The starting design is a 74-residue minibinder that lays its second and third helices across the strands of its target, a WGR domain-containing protein from Spirochaetaceae. Every structure and binding effect here is a computed prediction, and none is a measurement.

Target: MMISLYARNKNGAARYVTITDRQGNLFGYKTLTVTTGSDFLATRERNFTYATEAEMQRALRGMIDRRLRKGYSVLYSFFAPGQYGELPERVAARQS

Starting binder: MIREQVRAKAREVLRLARTVDIPDPDLKSRMKSASIPFLDNLATSNPSEDMLRSQLAHLEKLHARFDAVMAAHN

Predicted complex (target, then binder):
């Protein structure tokens, strides 16, 4: 999966967050990679590793929901069919 | 083949965002916010064909919007 979220702050600077569930991880970990950036700040990358798929999906949902509540728009999203339950439909409702 | 198409398109969209004086700052930011993560995803993982086709379509939409913005500004 990949999702990109975008907001413009009060001073006109753009902020973005990209989240992906890295494919091809050599250790088979459930991992979310979160990349943040802005027009004024360098891109920052953080990796979050989970013991189970259920924990990773719960964390992903929280990361997305928090940004949507803060007024971020969805720039791009891709979910494999049947991946992450109802999250793809929730994201699609926010893309307009 | 699709992987190379996505890579080439992402590099072109990023090049335009970095080198052209785009009169729409939101479009410039959107072009960077797509191309950079897509190139990183290609370098660090093995995205499925379905994901690659989705990414290519998104980059093509951004490039078409760029062309329209630049044409309107001339």
């Amino acid at each position: 999966m990949m999702i990109s979220l975008y907001a413009r702050n009060k001073n006109g600077a753009a902020r973005y967050v990209t989240i992906t569930d890295r494919q091809g991880n050599l250790f088979g970990y459930k991992t979310l990679t979160v990349t943040t950036g802005s027009d004024f700040l360098a891109t920052r990358e953080r990796n979050f590793t989970y013991a189970t798929e259920a924990e990773m999906q719960r964390a992903l949902r929280g990361m997305i929901d928090r940004r949507l509540r803060k007024g971020y728009s969805v720039l791009y999203s891709f979910f494999a069919p049947g991946q992450y339950g109802e999250l793809p439909e929730r994201v699609a409702a926010r893309q307009s | 083949m699709i992987r190379e198409q996505v890579r080439a398109k992402a590099r072109e969209v990023l090049r335009l965002a970095r080198t052209v004086d785009i009169p729409d700052p939101d479009l410039k930011s959107r072009m960077k916010s797509a191309s950079i993560p897509f190139l990183d995803n290609l370098a660090t993982s093995n995205p499925s064909e379905d994901m690659l086709r989705s990414q290519l379509a998104h980059l093509e939409k951004l490039h078409a919007r760029f062309d329209a913005v630049m044409a309107a500004h001339n």

Binder helix 2 runs from Asp26, which hydrogen-bonds to target Tyr6 and forms a salt bridge with target Arg8, to Phe38 and Asn41, which rest on target Met2. Helix 3 covers target Tyr76 and Phe78. Each variant is built on the current lead, initially this design, and compared with it.

## Variant 1

Carrying Asp26Glu and Pro37Glu, the binder is predicted to bind far worse, and it has no reliable pose. Lengthening Asp26 may upset its bonds to target Tyr6 and Arg8, while Glu37 puts a charge where proline met target Thr18. Either could be responsible.

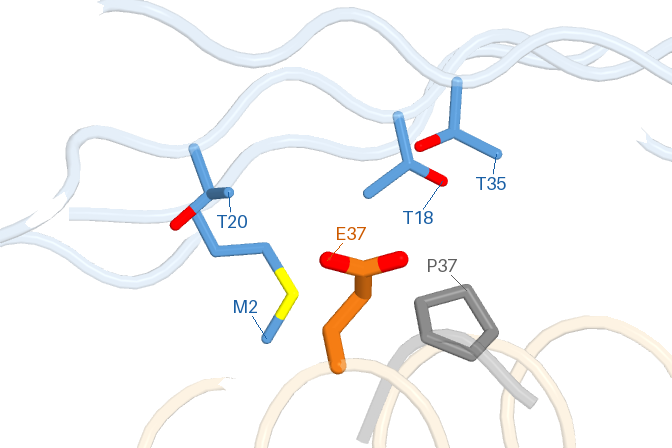
Pro37Glu near target Met2, Thr18 and Thr35, with the old side chain gray, the new one orange and target residues blue. In every panel, a dashed line is a polar contact in that particular model; the text counts only contacts that most of the models share.

## Variant 2

Ser45Glu with Gln55His appears highly detrimental to predicted binding. In the lead, loop residue Ser45 touches target Gln23 and Gln55 lies against target Tyr76. The variant's placement is too uncertain to show what the new side chains do.

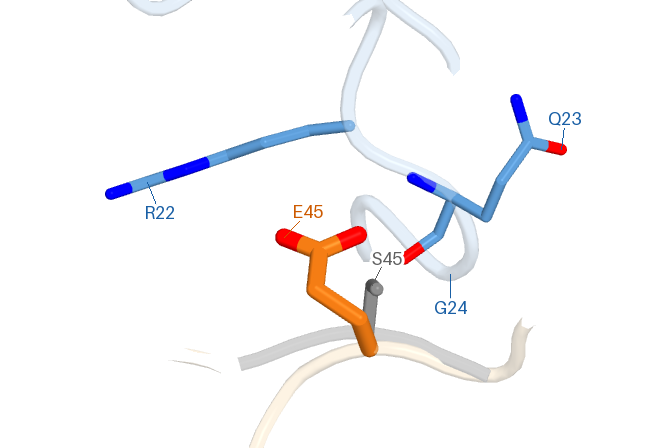
Ser45Glu, overlaid on the earlier pose, near target Arg22 and Gln23.

## Variant 3

Pro37Tyr plus Asn41Phe: probably a worse binder. Tyr37 keeps target Thr18 and adds Thr35, Phe41 keeps target Met2 and adds Thr20, and binder Ser29 gains a hydrogen bond to target Tyr16. These added contacts don't explain the decline.

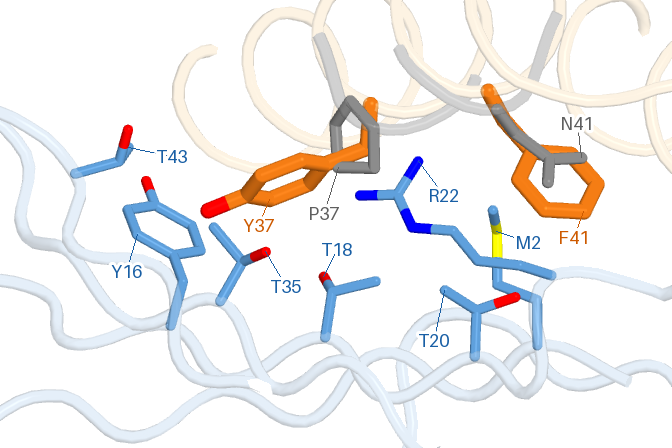
Pro37Tyr and Asn41Phe among target Met2, Thr18, Thr20 and Thr35.

## Variant 4

The predicted consequence of Phe38Leu and Asp50Lys is greatly weakened binding, with no dependable pose. Phe38 spans target Met2 and Tyr76, a space leucine may underfill. Lys50 also reverses a charge beside target Phe78, so the cause stays open.

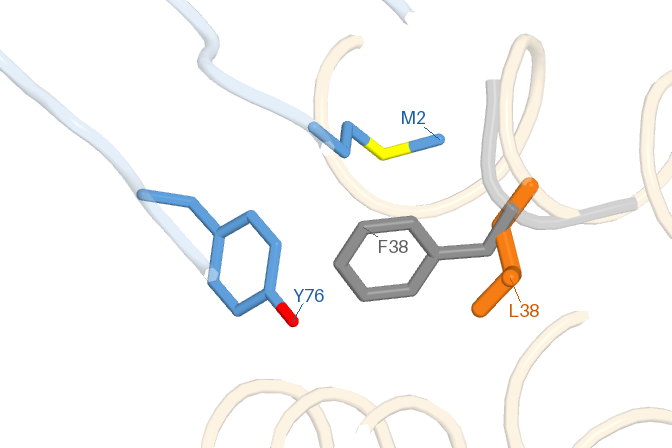
Phe38Leu, overlaid on the earlier pose, with target Met2 and Tyr76.

## Variant 5

With Asp26Leu and Ser45Gln, modelled binding is severely impaired and the placement is uncertain. Leucine cannot make aspartate's polar bonds to target Tyr6 and Arg8, and glutamine adds bulk beside target Gln23.

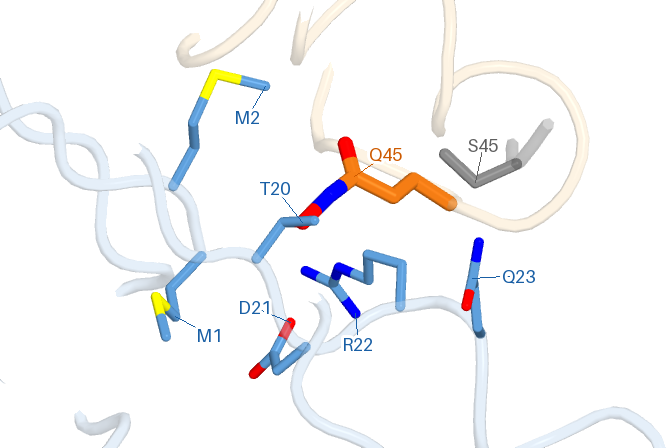
Ser45Gln near target Arg22 and Gln23.

## Variant 6

Pro25Tyr with Asn41Met looks very harmful to computed binding. Pro25 only grazes target Arg8 and Asn41 leans on target Met2. No trustworthy pose emerges to show why their replacements fare so badly.

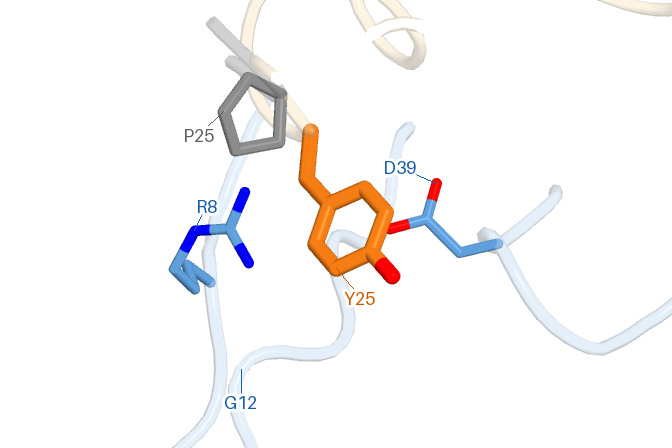
Pro25Tyr near target Arg8 and Gly12.

## Variant 7

Ser29Thr plus Pro37Ile: a better binder, by prediction. Thr29 keeps serine's contact with target Tyr6 and adds a hydrogen bond to target Arg8, although binder Asp26 loses its salt bridge there. Position 37 shifts from target Thr18 to Tyr16, and binder His58 gains a hydrogen bond to the backbone of target Leu75.

Isoleucine offers a hydrophobic surface and, unlike proline, a backbone NH for the helix. That may help, but neither mutation is tested alone. Both carry forward into the new lead.

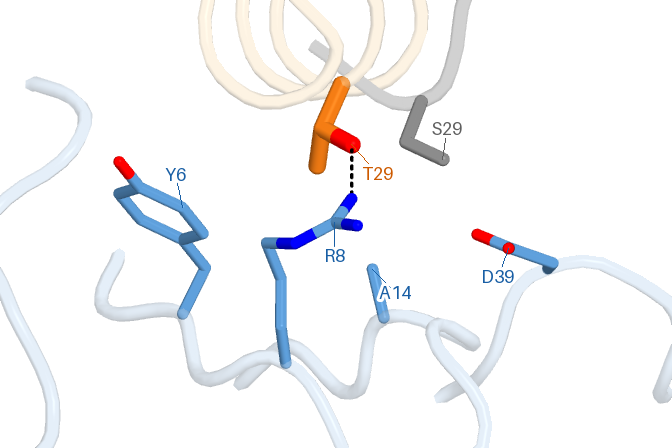
Ser29Thr with target Tyr6, Arg8 and Ala14.

## Variant 8

The expected result of Ser33Phe and Ala68Glu is stronger binding. In the current lead, Ser33 only brushes target Tyr16 and Leu75. Phe33 nestles among target Tyr6, Ala14, Arg15, Tyr16, Ser38 and Asp39, apparently filling a hollow with aromatic walls.

Position 68, in helix 3, makes no lasting target contact before or after. That points toward Phe33 without isolating it. The lead now takes both mutations.

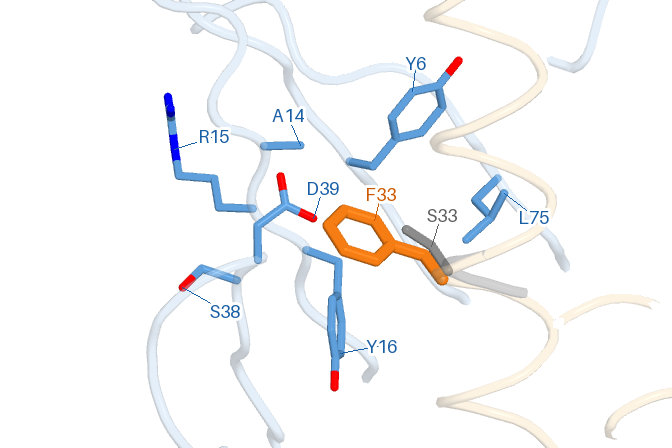
Ser33Phe among target Tyr6, Ala14, Tyr16 and Asp39.

## Variant 9

Carrying Asp26Leu and Thr44Tyr, the binder is predicted to be impaired. Leu26 still touches target Tyr6 but cannot hydrogen-bond to it, a plausible cost. Tyr44, like threonine, merely skims target Arg22. Binder Thr29 and Ser45 also lose their respective contacts with target Arg8 and Arg22.

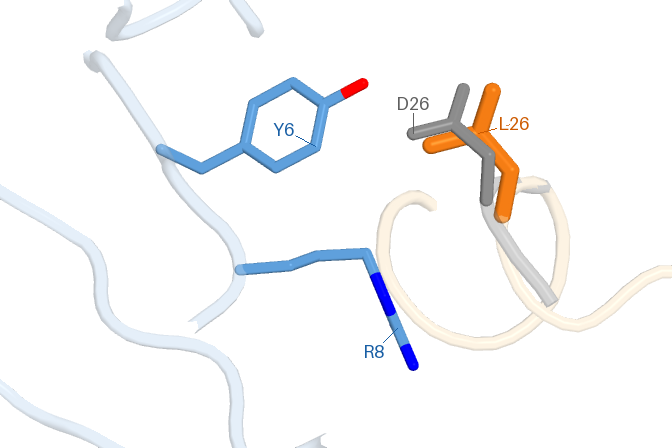
Asp26Leu beside target Tyr6 and Arg8.

## Variant 10

Arg30His with Ile37Ala appears strongly detrimental in the model. His30 hydrogen-bonds to target Tyr6 but gives up arginine's contact with target Leu75, and binder Asp26 comes off Tyr6. Ala37 seems too short to replace isoleucine against target Met2 and Tyr16. Binder Asp40 also ends up near the like-charged target Glu45.

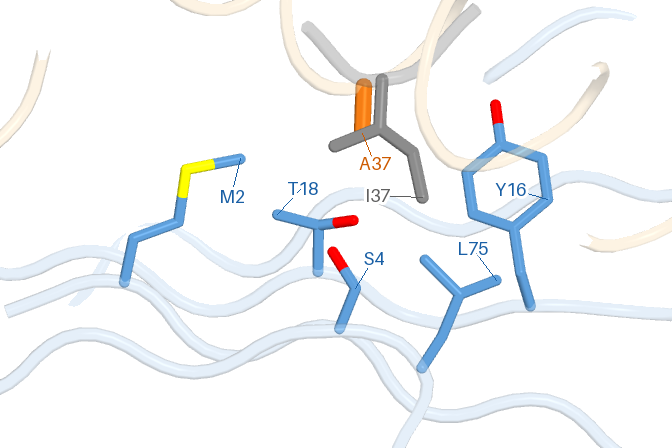
Ile37Ala near target Met2, Tyr16 and Thr18.

## Variant 11

Pro25Trp plus Phe33Asp: probably a far worse binder. Trp25 gains contact with target Arg8, Gly12 and Ala14, including a hydrogen bond to the Gly12 backbone. Asp33, however, abandons the ring's contacts and sets a negative charge near target Asp39, which likely outweighs those gains.

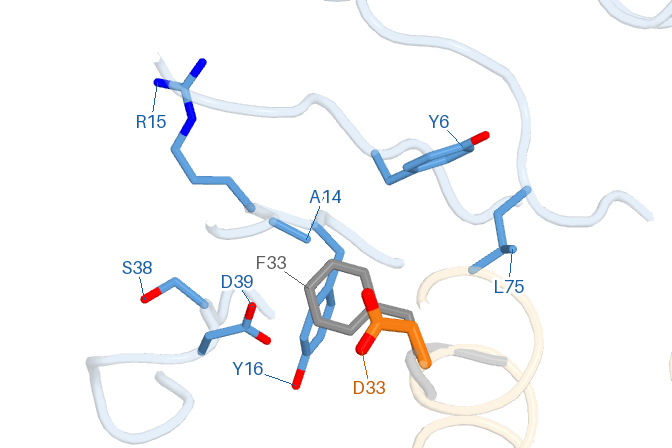
Phe33Asp with target Tyr6, Tyr16 and Asp39.

## Variant 12

The computed effect of Phe33Leu and Lys61Gln is roughly preserved binding. Leu33 keeps target Tyr6, Ala14 and Tyr16 while losing Arg15, Ser38 and Asp39, suggesting that the hydrophobic part of the hollow matters most. Neither residue at position 61 holds a steady target contact. The current lead stays.

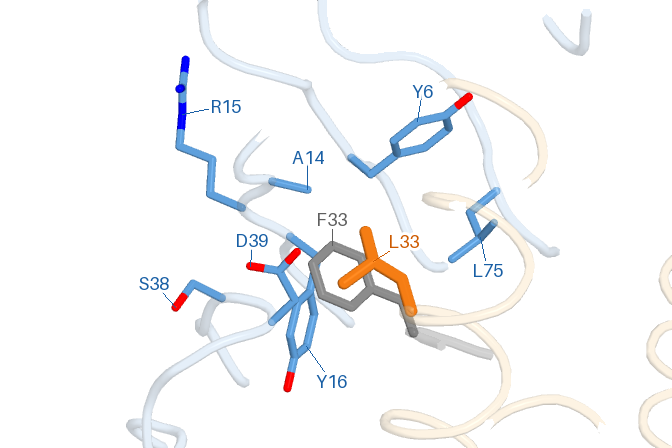
Phe33Leu among target Tyr6, Ala14 and Tyr16.

## Variant 13

With Phe33Ile and Ser54Gly, predicted binding falls sharply. Ile33 touches target Tyr6, Tyr16 and Leu75 but misses Ala14, which phenylalanine and leucine both reach. Gly54 loses serine's hydrogen bond to target Tyr76 and its contact with Phe78, and may loosen helix 3. Both could contribute.

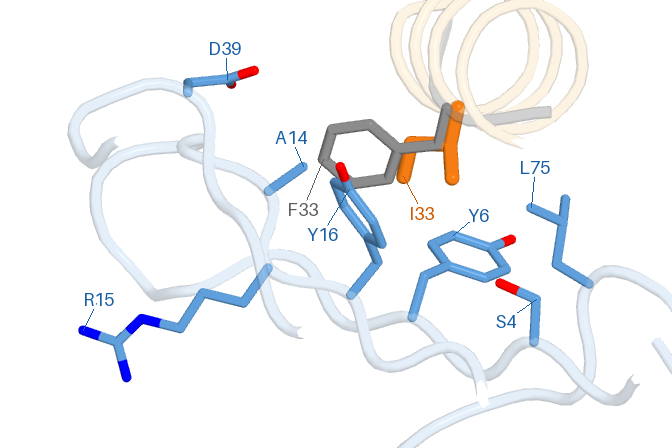
Phe33Ile near target Tyr6, Ala14, Tyr16 and Leu75.

## Variant 14

Ile37Met with Ser54Thr looks unfavorable for modelled binding. Met37 keeps target Met2 and trades Tyr16 for Ser4, Thr18 and Tyr76, while Thr54 retains serine's interactions. Binder Met51 loses target Met1. Leaving Tyr16 may matter, but the contacts give no clear explanation.

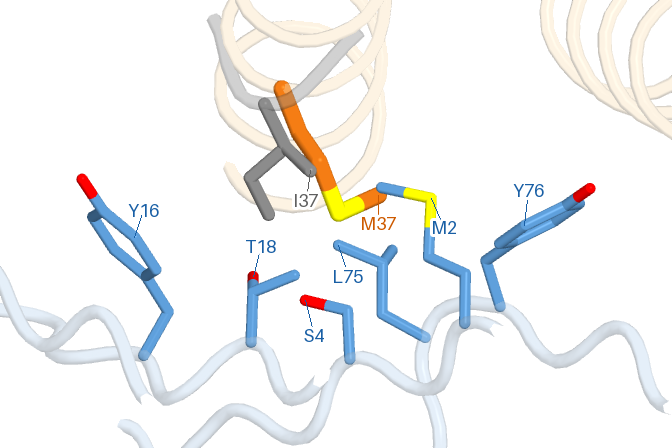
Ile37Met among target Met2, Tyr16, Thr18 and Tyr76.

## Variant 15

Arg30Asn plus Asp50Gly: likely a weaker binder. Like histidine earlier, Asn30 hydrogen-bonds to target Tyr6 and loses target Leu75, while binder Asp26 again lets go of Tyr6. Perhaps these shorter polar residues compete with Asp26 for the tyrosine. Gly50 also surrenders most of the contact with target Phe78.

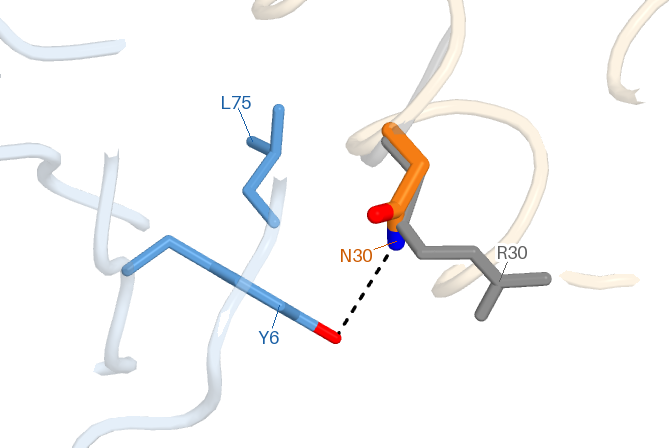
Arg30Asn with target Tyr6 and Leu75.

## Variant 16

The predicted outcome of Asp26His and Met51Trp is much weaker binding, without a credible pose. Histidine may not reproduce aspartate's bond to target Tyr6, and rigid tryptophan may not fit where flexible methionine meets target Met1, Met2 and Phe78.

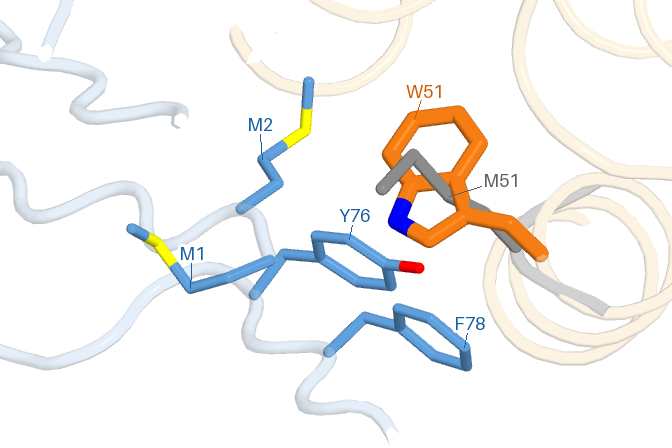
Met51Trp, overlaid on the earlier pose, near target Met1, Met2 and Phe78.

## Variant 17

Carrying Thr29Val and Asn41Gln, the binder is about unchanged in predicted binding. Val29 keeps target Tyr6 and Arg8 and adds Ala14, suggesting that threonine's hydroxyl is dispensable. Gln41 rests on target Met2 as asparagine does. Neither mutation is carried forward.

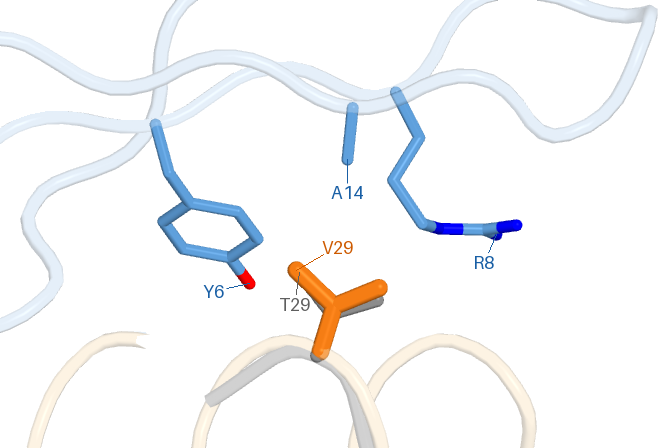
Thr29Val with target Tyr6, Arg8 and Ala14.

## Variant 18

Phe33Asn with Asn41Arg appears very damaging to computed binding. Asn33 makes only glancing contact with target Ala14, Tyr16 and Leu75, and Arg41 leaves target Met2 for Thr20. A new hydrogen bond from binder Arg30 to the backbone of target Val74 evidently cannot compensate.

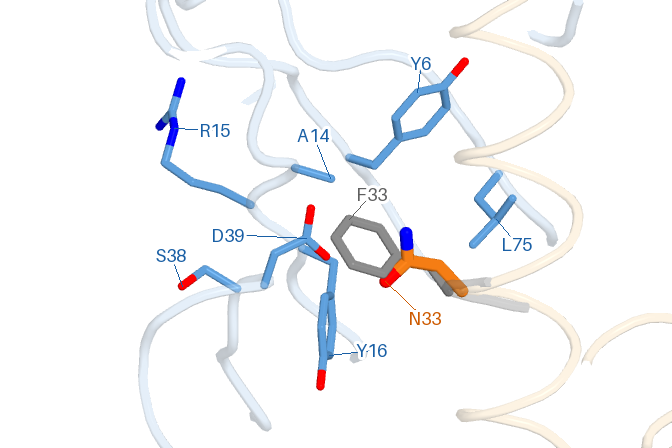
Phe33Asn near target Ala14, Tyr16 and Leu75.

## What this target wants

The best design is variant 8, carrying Ser29Thr, Ser33Phe, Pro37Ile and Ala68Glu. It has a confidently modelled interface and is predicted to bind far better than the start.

Final binder: MIREQVRAKAREVLRLARTVDIPDPDLKTRMKFASIIFLDNLATSNPSEDMLRSQLAHLEKLHARFDEVMAAHN

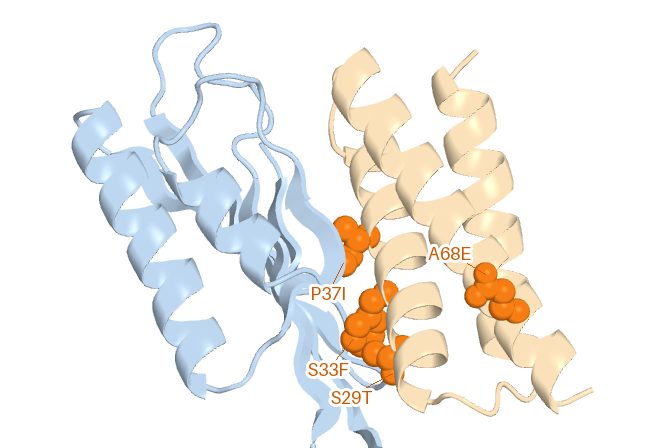
The final complex, with the target pale blue, the binder pale orange and side chains that differ from the start as orange spheres.

Because mutations come in pairs, preferences at single positions are inferences. On helix 2, the predictions favor phenylalanine or leucine at 33, reaching target Tyr6, Ala14 and Tyr16. They favor isoleucine at 37 against target Met2 and Tyr16, threonine or valine at 29, and an amide side chain at 41. Every variant replacing Asp26 or Arg30, both on target Tyr6, fares worse. In the final model, binder Lys32 also forms a salt bridge with target Asp39.

Around target Met2, Tyr76 and Phe78, the predictions favor keeping the binder's Phe38, Asp50, Met51, Ser54, Gln55 and His58, with Ser54 hydrogen-bonding to Tyr76 and His58 to the target's Leu75 backbone. They disfavor small polar or acidic residues at 33, glycine at helix 3 contacts, and bulky aromatics at 25, 37, 41 or 51, even where those add contacts.